The target is the urease accessory UreF family protein from Verrucomicrobium.

Target sequence: MIARFPQPSTSRSSAADPDGKLALHSAETRAEHEENLSWVRWMFQSVRAQCEAILFLTHGEAGRHTMITDWGAFLEQPWKAYIAPCLLEAWRAADAGDLDALLTVDARLGQHLSPEHLSRSLFAGELLLKSTRGAKYQGVLGHLRQRIEEEAREVHLTTVWAAVSVVFQLPVADVVGEYLREEWMTSTGRHAHHADPQGLLSFAATAHRTLRDAGFHDLQIWSSP

Starting binder: MKISNREILDVFKKHGLYDDLLAYARDNFGSDDPPTDDEILEKFPDFFDDVDEVLDKYEKRNK

This is the structural model for those sequences.
């Protein structure tokens, strides 16, 4: 359900109302954020199930095997080198409402992905876009959907996620952290290997490190009106 | 490949994905008993239609 959208106010990270109104606003913003995050995780669960079925139907049992066998290696090379920078560039484009920049980074990501990740990224991207059909009038997401349909174009998961995350007004640390969580769940999940992700994680800590390495300041990571 | 929504559901059932599907569907059935196949197919047409549409696009690109 996306009939209720928080207002974007990330340009107003401030302590200008230090006592009463800021505290109330922060509590309301936190409740809205948790609800939006729950909705996003539900969408990801749906997309993951659909994508697994598609991978089986297109690639047989081989398509069901874990695409990432070493999470640390994933974080060091494709995450740090390509995926995170492209995700953040896509997020900035989506936040600015710049559809052309968004599609440019989408094409660039595709040039870097291995064949296995490419197929998964495109299946998941289209499925996530379809799952948001009720948000067809929501800014850059609506414009993205229209362009993809008009051009019969493929689109990557990171690109659609950036647009969705802006619509849901997620703090950028959660944009990164939730994407990492989905990569981990997809990579490890159908054999219950994710039963205790605490041994690998914090997705939040990895997201903060990713953002600090990309030059984000702490206030940008947790901006709140 | 031509595949019906029932055949897609059979993929979930035969290949260890059914519990994931039921977890996705659980909030939409008000019973402790598992839903029937017909109830799942009727309740979630978009879920299966989206899978079929993505498969159709993939097959057209790879012909």
């Amino acid at each position: 359900m996306i009939a209720r959208f928080p207002q974007p106010s990330t340009s107003r990270s401030s302590a200008a109302d230090p006592d009463g109104k800021l505290a109330l606003h922060s509590a309301e913003t936190r409740a809205e954020h948790e609800e939006n995050l729950s909705w996003v995780r539900w969408m990801f669960q749906s997309v993951r199930a659909q994508c697994e079925a598609i991978l089986f139907l297109t690639h047989g049992e081989a398509g069901r095997h874990t695409m990432i066998t070493d999470w640390g290696a994933f974080l060091e090379q494709p995450w740090k080198a390509y995926i995170a920078p492209c995700l953040l560039e896509a997020w900035r484009a989506a936040d600015a409402g710049d559809l052309d920049a968004l599609l440019t980074v989408d094409a660039r990501l595709g040039q870097h992905l291995s064949p296995e990740h490419l197929s998964r990224s495109l299946f998941a991207g289209e499925l996530l876009l379809k799952s948001t059909r009720g948000a067809k009038y929501q800014g850059v997401l609506g414009h993205l959907r229209q362009r993809i349909e008009e051009e019969a174009r493929e689109v990557h998961l990171t690109t659609v996620w950036a647009a969705v995350s802006v619509v849901f007004q997620l703090p950028v640390a959660d944009v990164v952290g939730e994407y990492l969580r989905e990569e981990w769940m997809t990579s490890t999940g159908r054999h219950a290997h994710h039963a205790d992700p605490q041994g690998l994680l914090s997705f939040a800590a990895t997201a903060h490190r990713t953002l600090r390495d990309a030059g984000f300041h702490d206030l940008q990571i947790w901006s709140s009106p | 490949m031509k595949i019906s929504n029932r055949e897609i559901l059979d993929v979930f059932k035969k290949h260890g994905l059914y519990d994931d599907l039921l977890a996705y569907a659980r909030d939409n059935f008000g019973s402790d008993d598992p839903p029937t196949d017909d109830e799942i197919l009727e309740k979630f047409p978009d879920f299966f239609d989206d899978v079929d549409e993505v498969l159709d696009k993939y097959e057209k690109r790879n012909k």

All structures and outcomes here come from comparing computer predictions of the complex, and none has been measured.

## Trial 1: across three helices

F12->N, A23->N, Y24->Q and R61->Y add up to a large predicted setback against the starting binder, our first baseline. Binder F12 lies against target A49 and A53, whereas asparagine reaches only A49. Glutamine at 24 keeps target W42 but leaves S46, and tyrosine at 61 reduces a salt bridge with target E154 to a hydrogen bond. Binder N23 makes no lasting contact. The whole binder repositions, so the blame is hard to divide.

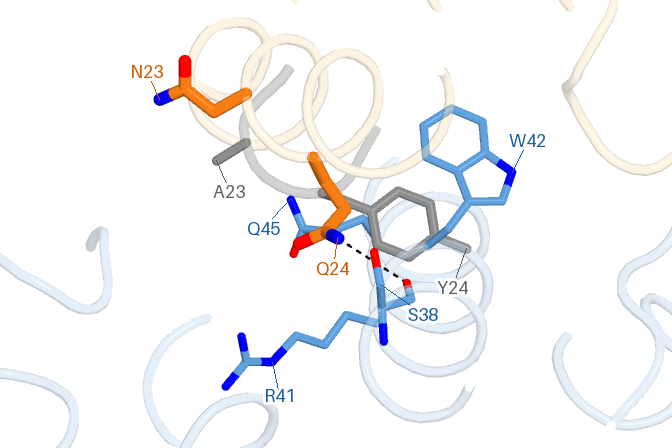
Y24->Q and A23->N near target S38, R41, W42 and Q45, with the old binder overlaid on the new pose (old side chains gray, new ones orange, target residues blue). Here and below, any dashes link polar atoms that lie close in one sampled model; the discussion ignores those that don't recur across predictions.

## Trial 2: two valines

Per the model, V11->T with V51->M probably lowers affinity sharply. In the baseline, binder V11 rests on target F56 and L57, and binder V51 on target Q50 and I54. The variant cannot be placed reliably, so I can only infer that a hydroxyl suits the first, greasy patch poorly, or that methionine is too long for the second.

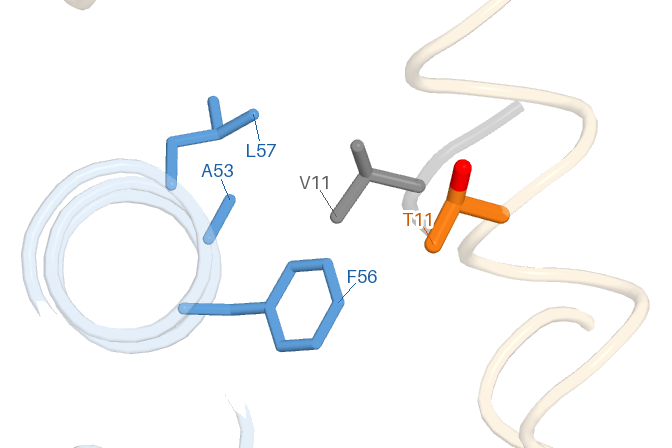
V11->T, overlaid on the earlier pose, beside target A53, F56 and L57.

## Trial 3: a glycine and a phenylalanine

The variant with G16->W and F47->Q is predicted to bind less tightly than the baseline. Binder F47 covers target S46, A49 and Q50, with a backbone hydrogen bond to Q50, and glutamine keeps none of this. The new loop tryptophan finds target H191 and H194 as the binder moves, but that apparently does not repay the loss of the ring at 47.

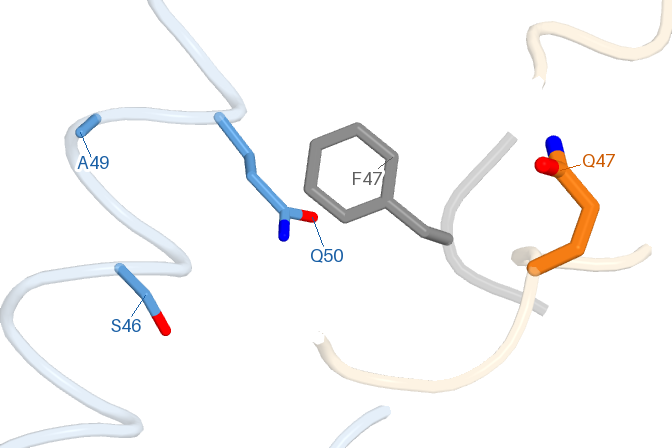
F47->Q with target S46, A49 and Q50.

## Trial 4: a histidine and an aspartate

H15->R with D27->H comes out as a predicted improvement. Arginine keeps the old histidine's contact with target F56 and adds a salt bridge to target E52, despite the nearby positive charges of target R64 and R190. Binder D27 has no regular partner, while histidine there lies against target W39 and W42, plausible company for a flat ring. Either could account for the gain, and both enter the baseline.

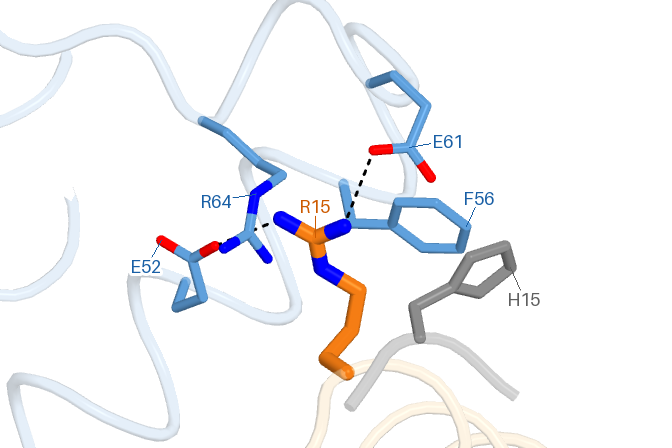
H15->R among target E52, F56, E61 and R64.

## Trial 5: two basic side chains

The model suggests that R15->E with K57->F greatly weakens binding, and it gives no trustworthy placement. Binder R15 pairs with target E52, and binder K57 with target E126. Neither replacement can keep its salt bridge, and glutamate at 15 may also be repelled by the former partner.

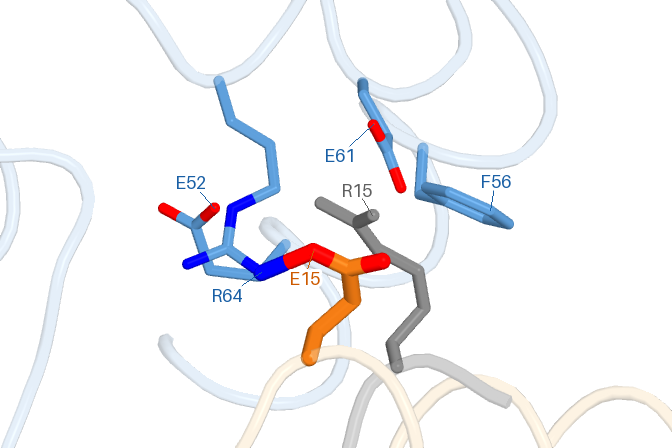
R15->E with target E52, F56, E61 and R64.

## Trial 6: a valine and an aspartate

With V11->L and D46->T, the binder is expected to hold the target less tightly than the baseline does. Leucine meets the same target residues as valine: A53, F56 and L57. Threonine gives up the salt bridge to target R133 and only grazes that residue. The lost charge pair is the more visible change, but leucine's extra bulk could matter too.

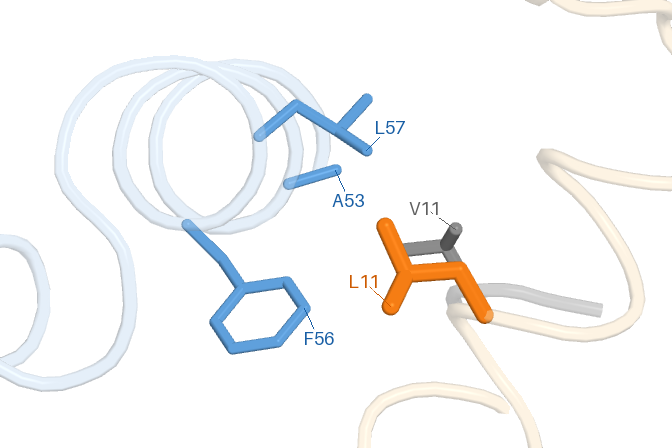
V11->L against target A53, F56 and L57.

## Trial 7: two acids on helix 4

For D50->W with E53->Q, the prediction is a large setback, with no dependable arrangement of the complex. In the baseline, binder D50 forms a salt bridge with target R133, and binder E53 with target K130. Removing both charges presumably leaves this basic patch poorly matched, and the tryptophan may also be hard to accommodate.

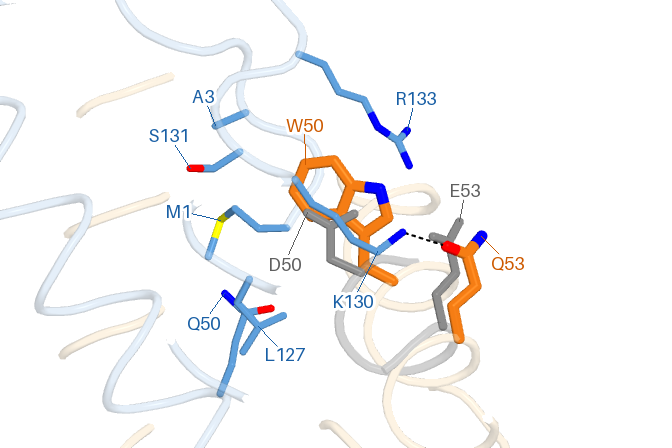
D50->W and E53->Q near target L127, K130, S131 and R133.

## Trial 8: helices 3 and 4

According to the model, K43->A, F47->Y, V54->D and Y58->W together probably cut affinity severely. The variant's position is too uncertain to read contacts from. My main suspect is the aspartate, since binder V54 nestles among target I54, F123 and L127, beside E126, where burying a negative charge should be costly. However, the rings at binder 47 and 58 also grow at established contacts. Binder K43 is only marginally involved.

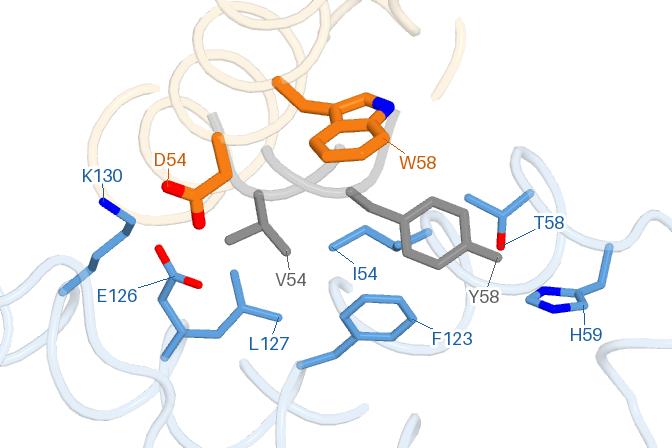
V54->D and Y58->W, overlaid on the earlier pose, with target I54, T58, F123, E126 and L127.

## Trial 9: three glutamates and a threonine

The variant carrying A23->E, D46->E, V51->T and Y58->E is computed to bind far less tightly than the baseline, and it finds no convincing fit. Binder Y58 normally lies on target T58 and F123, and binder V51 against target Q50 and I54. Stripping hydrophobic surface from both is a likely cause, though the other mutations cannot be excluded.

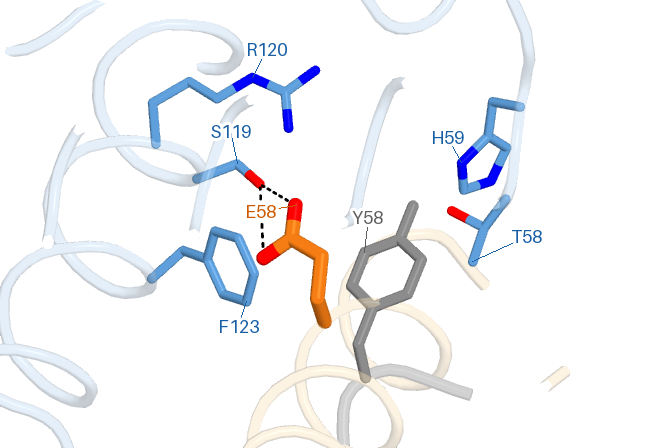
Y58->E near target T58, H59, S119, R120 and F123.

## Trial 10: a leucine and a lysine

L55->A with K57->E is a neutral change in the prediction, and the baseline stays. Alanine only brushes target L57, where leucine makes proper contact, and glutamate puts a like charge beside target E126 in place of a salt bridge. Binder F44 and Y58 pick up target A3 and H59, respectively. Those gains may compensate, or the original contacts may contribute little.

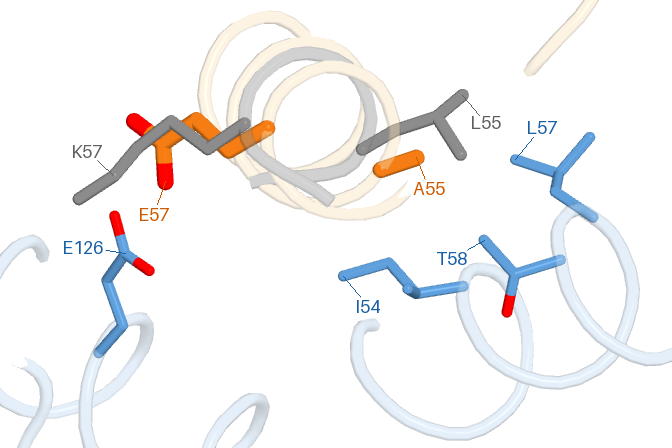
L55->A and K57->E with target I54, L57, T58 and E126.

## Trial 11: a proline and a leucine

Per the model, P45->V with L55->F probably lowers affinity. Phenylalanine extends the leucine's contact with target L57 to I54 and T58, while neither residue at binder 45 engages the target. The contacts don't explain the loss, though the proline might help shape the start of its helix.

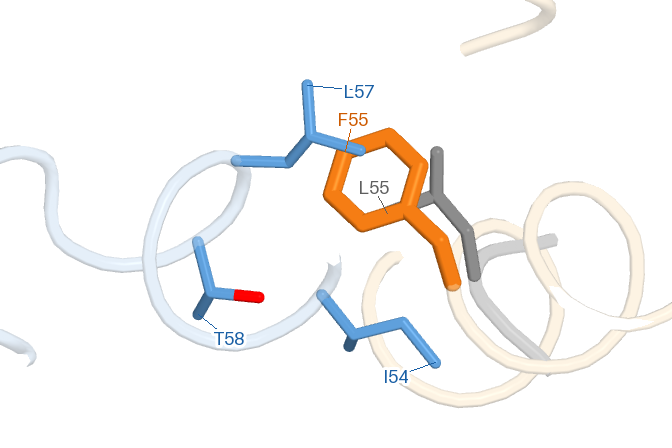
L55->F beside target I54, L57 and T58.

## Trial 12: within helix 2

The binder with L17->E and A23->V is predicted to bind much more weakly than the baseline. Binder L17 sits against target A49 and E52, but glutamate pairs instead with target R190, perhaps avoiding the acidic E52. Valine at 23 makes no persistent contact. The binder settles differently, with its V51 leaving target Q50 and its V54 leaving target I54, so the new salt bridge comes with disrupted packing elsewhere.

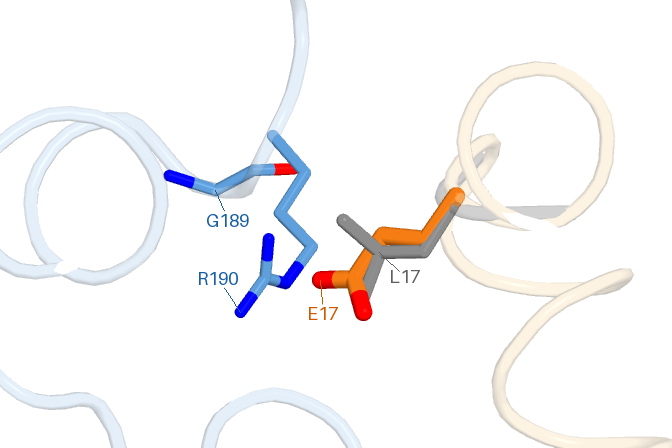
L17->E near target G189 and R190, with the old binder overlaid on the new pose.

## Trial 13: four charged positions

R15->Q, K43->M, D50->P and R61->Q amount to a large predicted setback. The salt bridges from binder 15, 50 and 61 to target E52, R133 and E154 all disappear, and proline may distort the binder's fourth helix. Binder M43 gains a backbone hydrogen bond with target A3 in the rearranged complex, apparently too little to compensate.

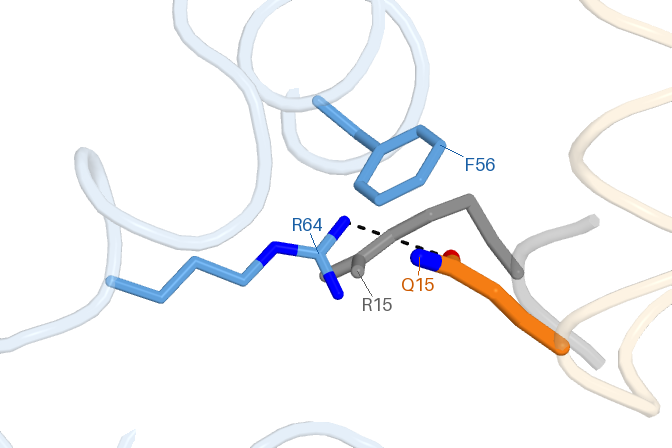
R15->Q near target F56 and R64, with the old binder overlaid on the new pose.

## Trial 14: a lysine and a phenylalanine

The model indicates that K14->E with F29->Y probably boosts affinity, and both are carried forward. Binder 14 has no stable partner before or after, and tyrosine loses the phenylalanine's faint touch on target I2, so direct contacts offer no explanation. Elsewhere, binder L17, D20 and Y58 gain target A53, A49 and H59, respectively, and binder R15 switches its salt bridge from target E52 to E61. The benefit may be indirect.

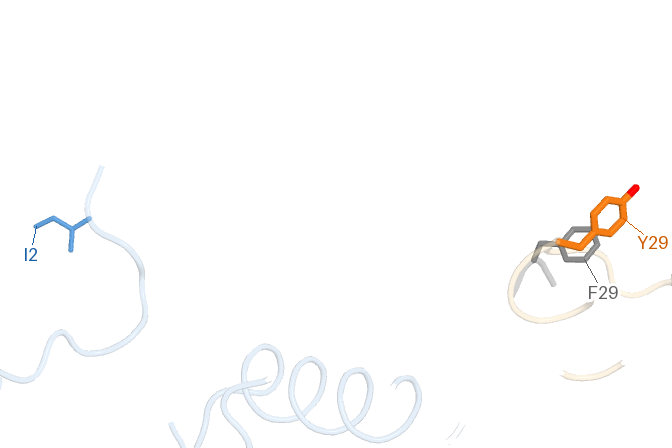
F29->Y with target I2.

## Trial 15: an arginine and a valine

With R15->K and V51->F, predicted binding is far weaker than the baseline's. Lysine preserves the contact with target F56 and the salt bridge to E61. Phenylalanine reaches beyond target Q50 and I54 to A53 and L57, but along the same helix, binder D46 loses its salt bridge and binder F47 its backbone hydrogen bond. I suspect the larger ring pries that helix out of place, although it is not tested alone.

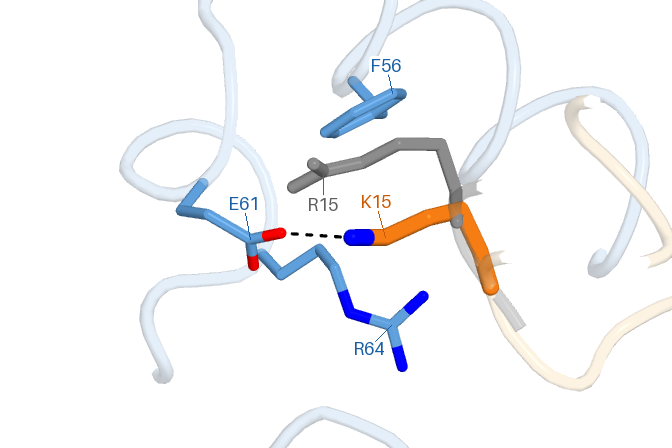
R15->K among target F56, E61 and R64.

## Trial 16: an asparagine and an aspartate

N28->F with D46->E is computed to be a neutral change, so the baseline stands. Phenylalanine brings a previously unengaged loop position against target R4 and W42. The longer acid at binder 46 forms its salt bridge with target R4 instead of R133. One arginine partner is traded for another, and the added ring contacts bring no evident net benefit.

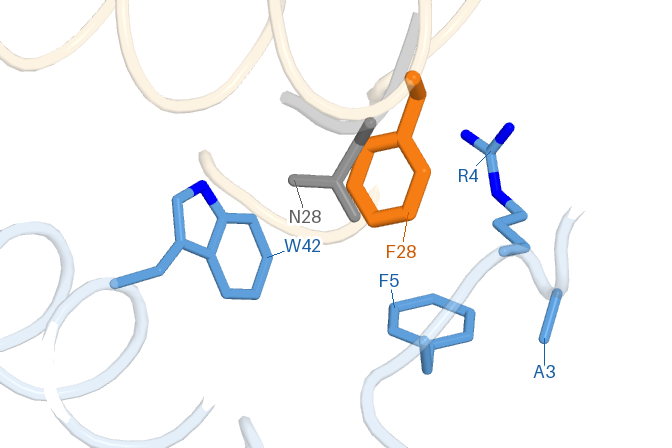
N28->F near target A3, R4, F5 and W42.

## Trial 17: two larger hydrophobes

Per the model, F12->W with V51->L probably lowers affinity a great deal. Tryptophan still meets target A49, Q50 and A53, even adding a hydrogen bond to the backbone of A49, and leucine still meets target Q50 and I54. Yet the binder is displaced, and its R61 no longer lies against target E154. The likely reading is that at least one of these sites has no room for a larger side chain.

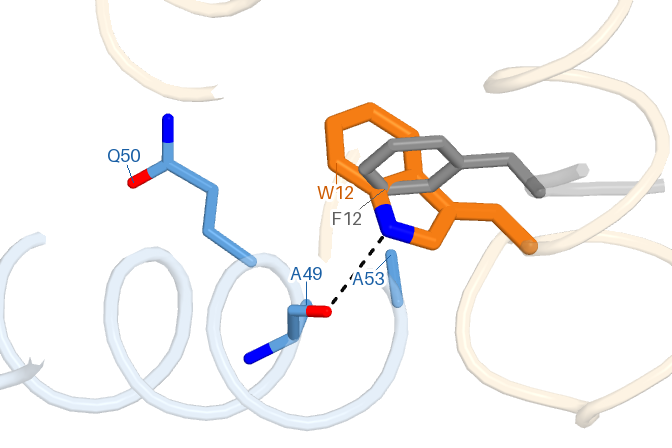
F12->W against target A49, Q50 and A53.

## Trial 18: an earlier pair with two additions

The variant combining I8->L, L21->I, N28->F and D46->E is predicted to bind more tightly than the baseline, and all four are kept. Binder F28 and E46 again gather at target R4, while binder L8 just skims target L57 and binder I21 has no regular partner. Binder Y24 gains a backbone hydrogen bond with target W42. Since N28->F with D46->E is neutral in trial 16, the difference lies with one or both aliphatic swaps, perhaps through repacking within the binder, and possibly in concert with that pair.

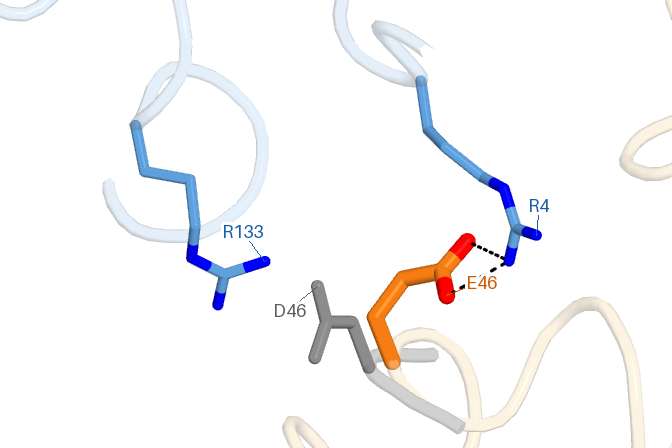
D46->E with target R4 and R133.

## The resulting design

The best design is that of trial 18, which carries I8->L, K14->E, H15->R, L21->I, D27->H, N28->F, F29->Y and D46->E. It is predicted to be far better than the start, and its interface is modelled with confidence.

Final binder: MKISNRELLDVFKERGLYDDILAYARHFYGSDDPPTDDEILEKFPEFFDDVDEVLDKYEKRNK

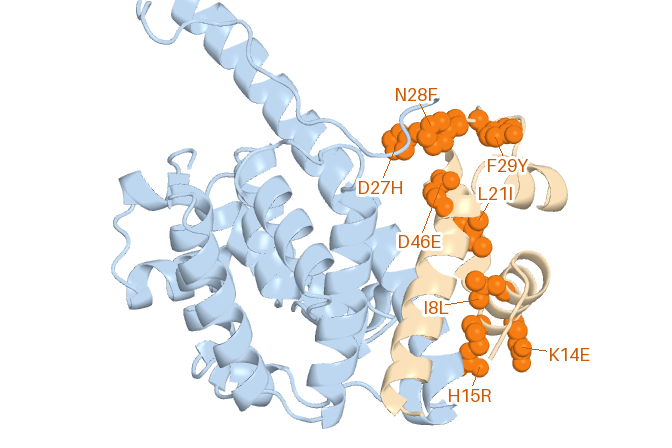
The whole final complex, with the target pale blue, the binder pale orange and side chains that differ from the start as orange spheres.

## What this target wants

The predictions favor a closely fitted hydrophobic center. Binder F12 and F47 supply rings for the target helix around S46, A49, Q50 and A53. Compact valines at binder 11, 51 and 54 meet the surface formed by target I54, L57, F123 and L127, and binder Y58 covers target T58, H59 and F123. To one side, leucine suits binder 17, and the rings of binder Y24 and H27 lie against target W42, with the histidine also reaching W39.

Around this center, they favor complementary charges: arginine at binder 15 for target E61 or E52, an acid at 46 for target R4 or R133, acids at 50 and 53 for target R133 and K130, and arginine at 61 for target E154. Binder L55 and K57 look more negotiable, since alanine and glutamate there are tolerated together.

The predictions disfavor polar replacements in the center, extra bulk at binder 12 or 51, and removal of the acids facing the target's basic patch. Every trial combines mutations, so these preferences remain inferences. Added contacts often fail to improve predicted binding when the existing fit is disturbed, while modest changes outside the direct interface can help.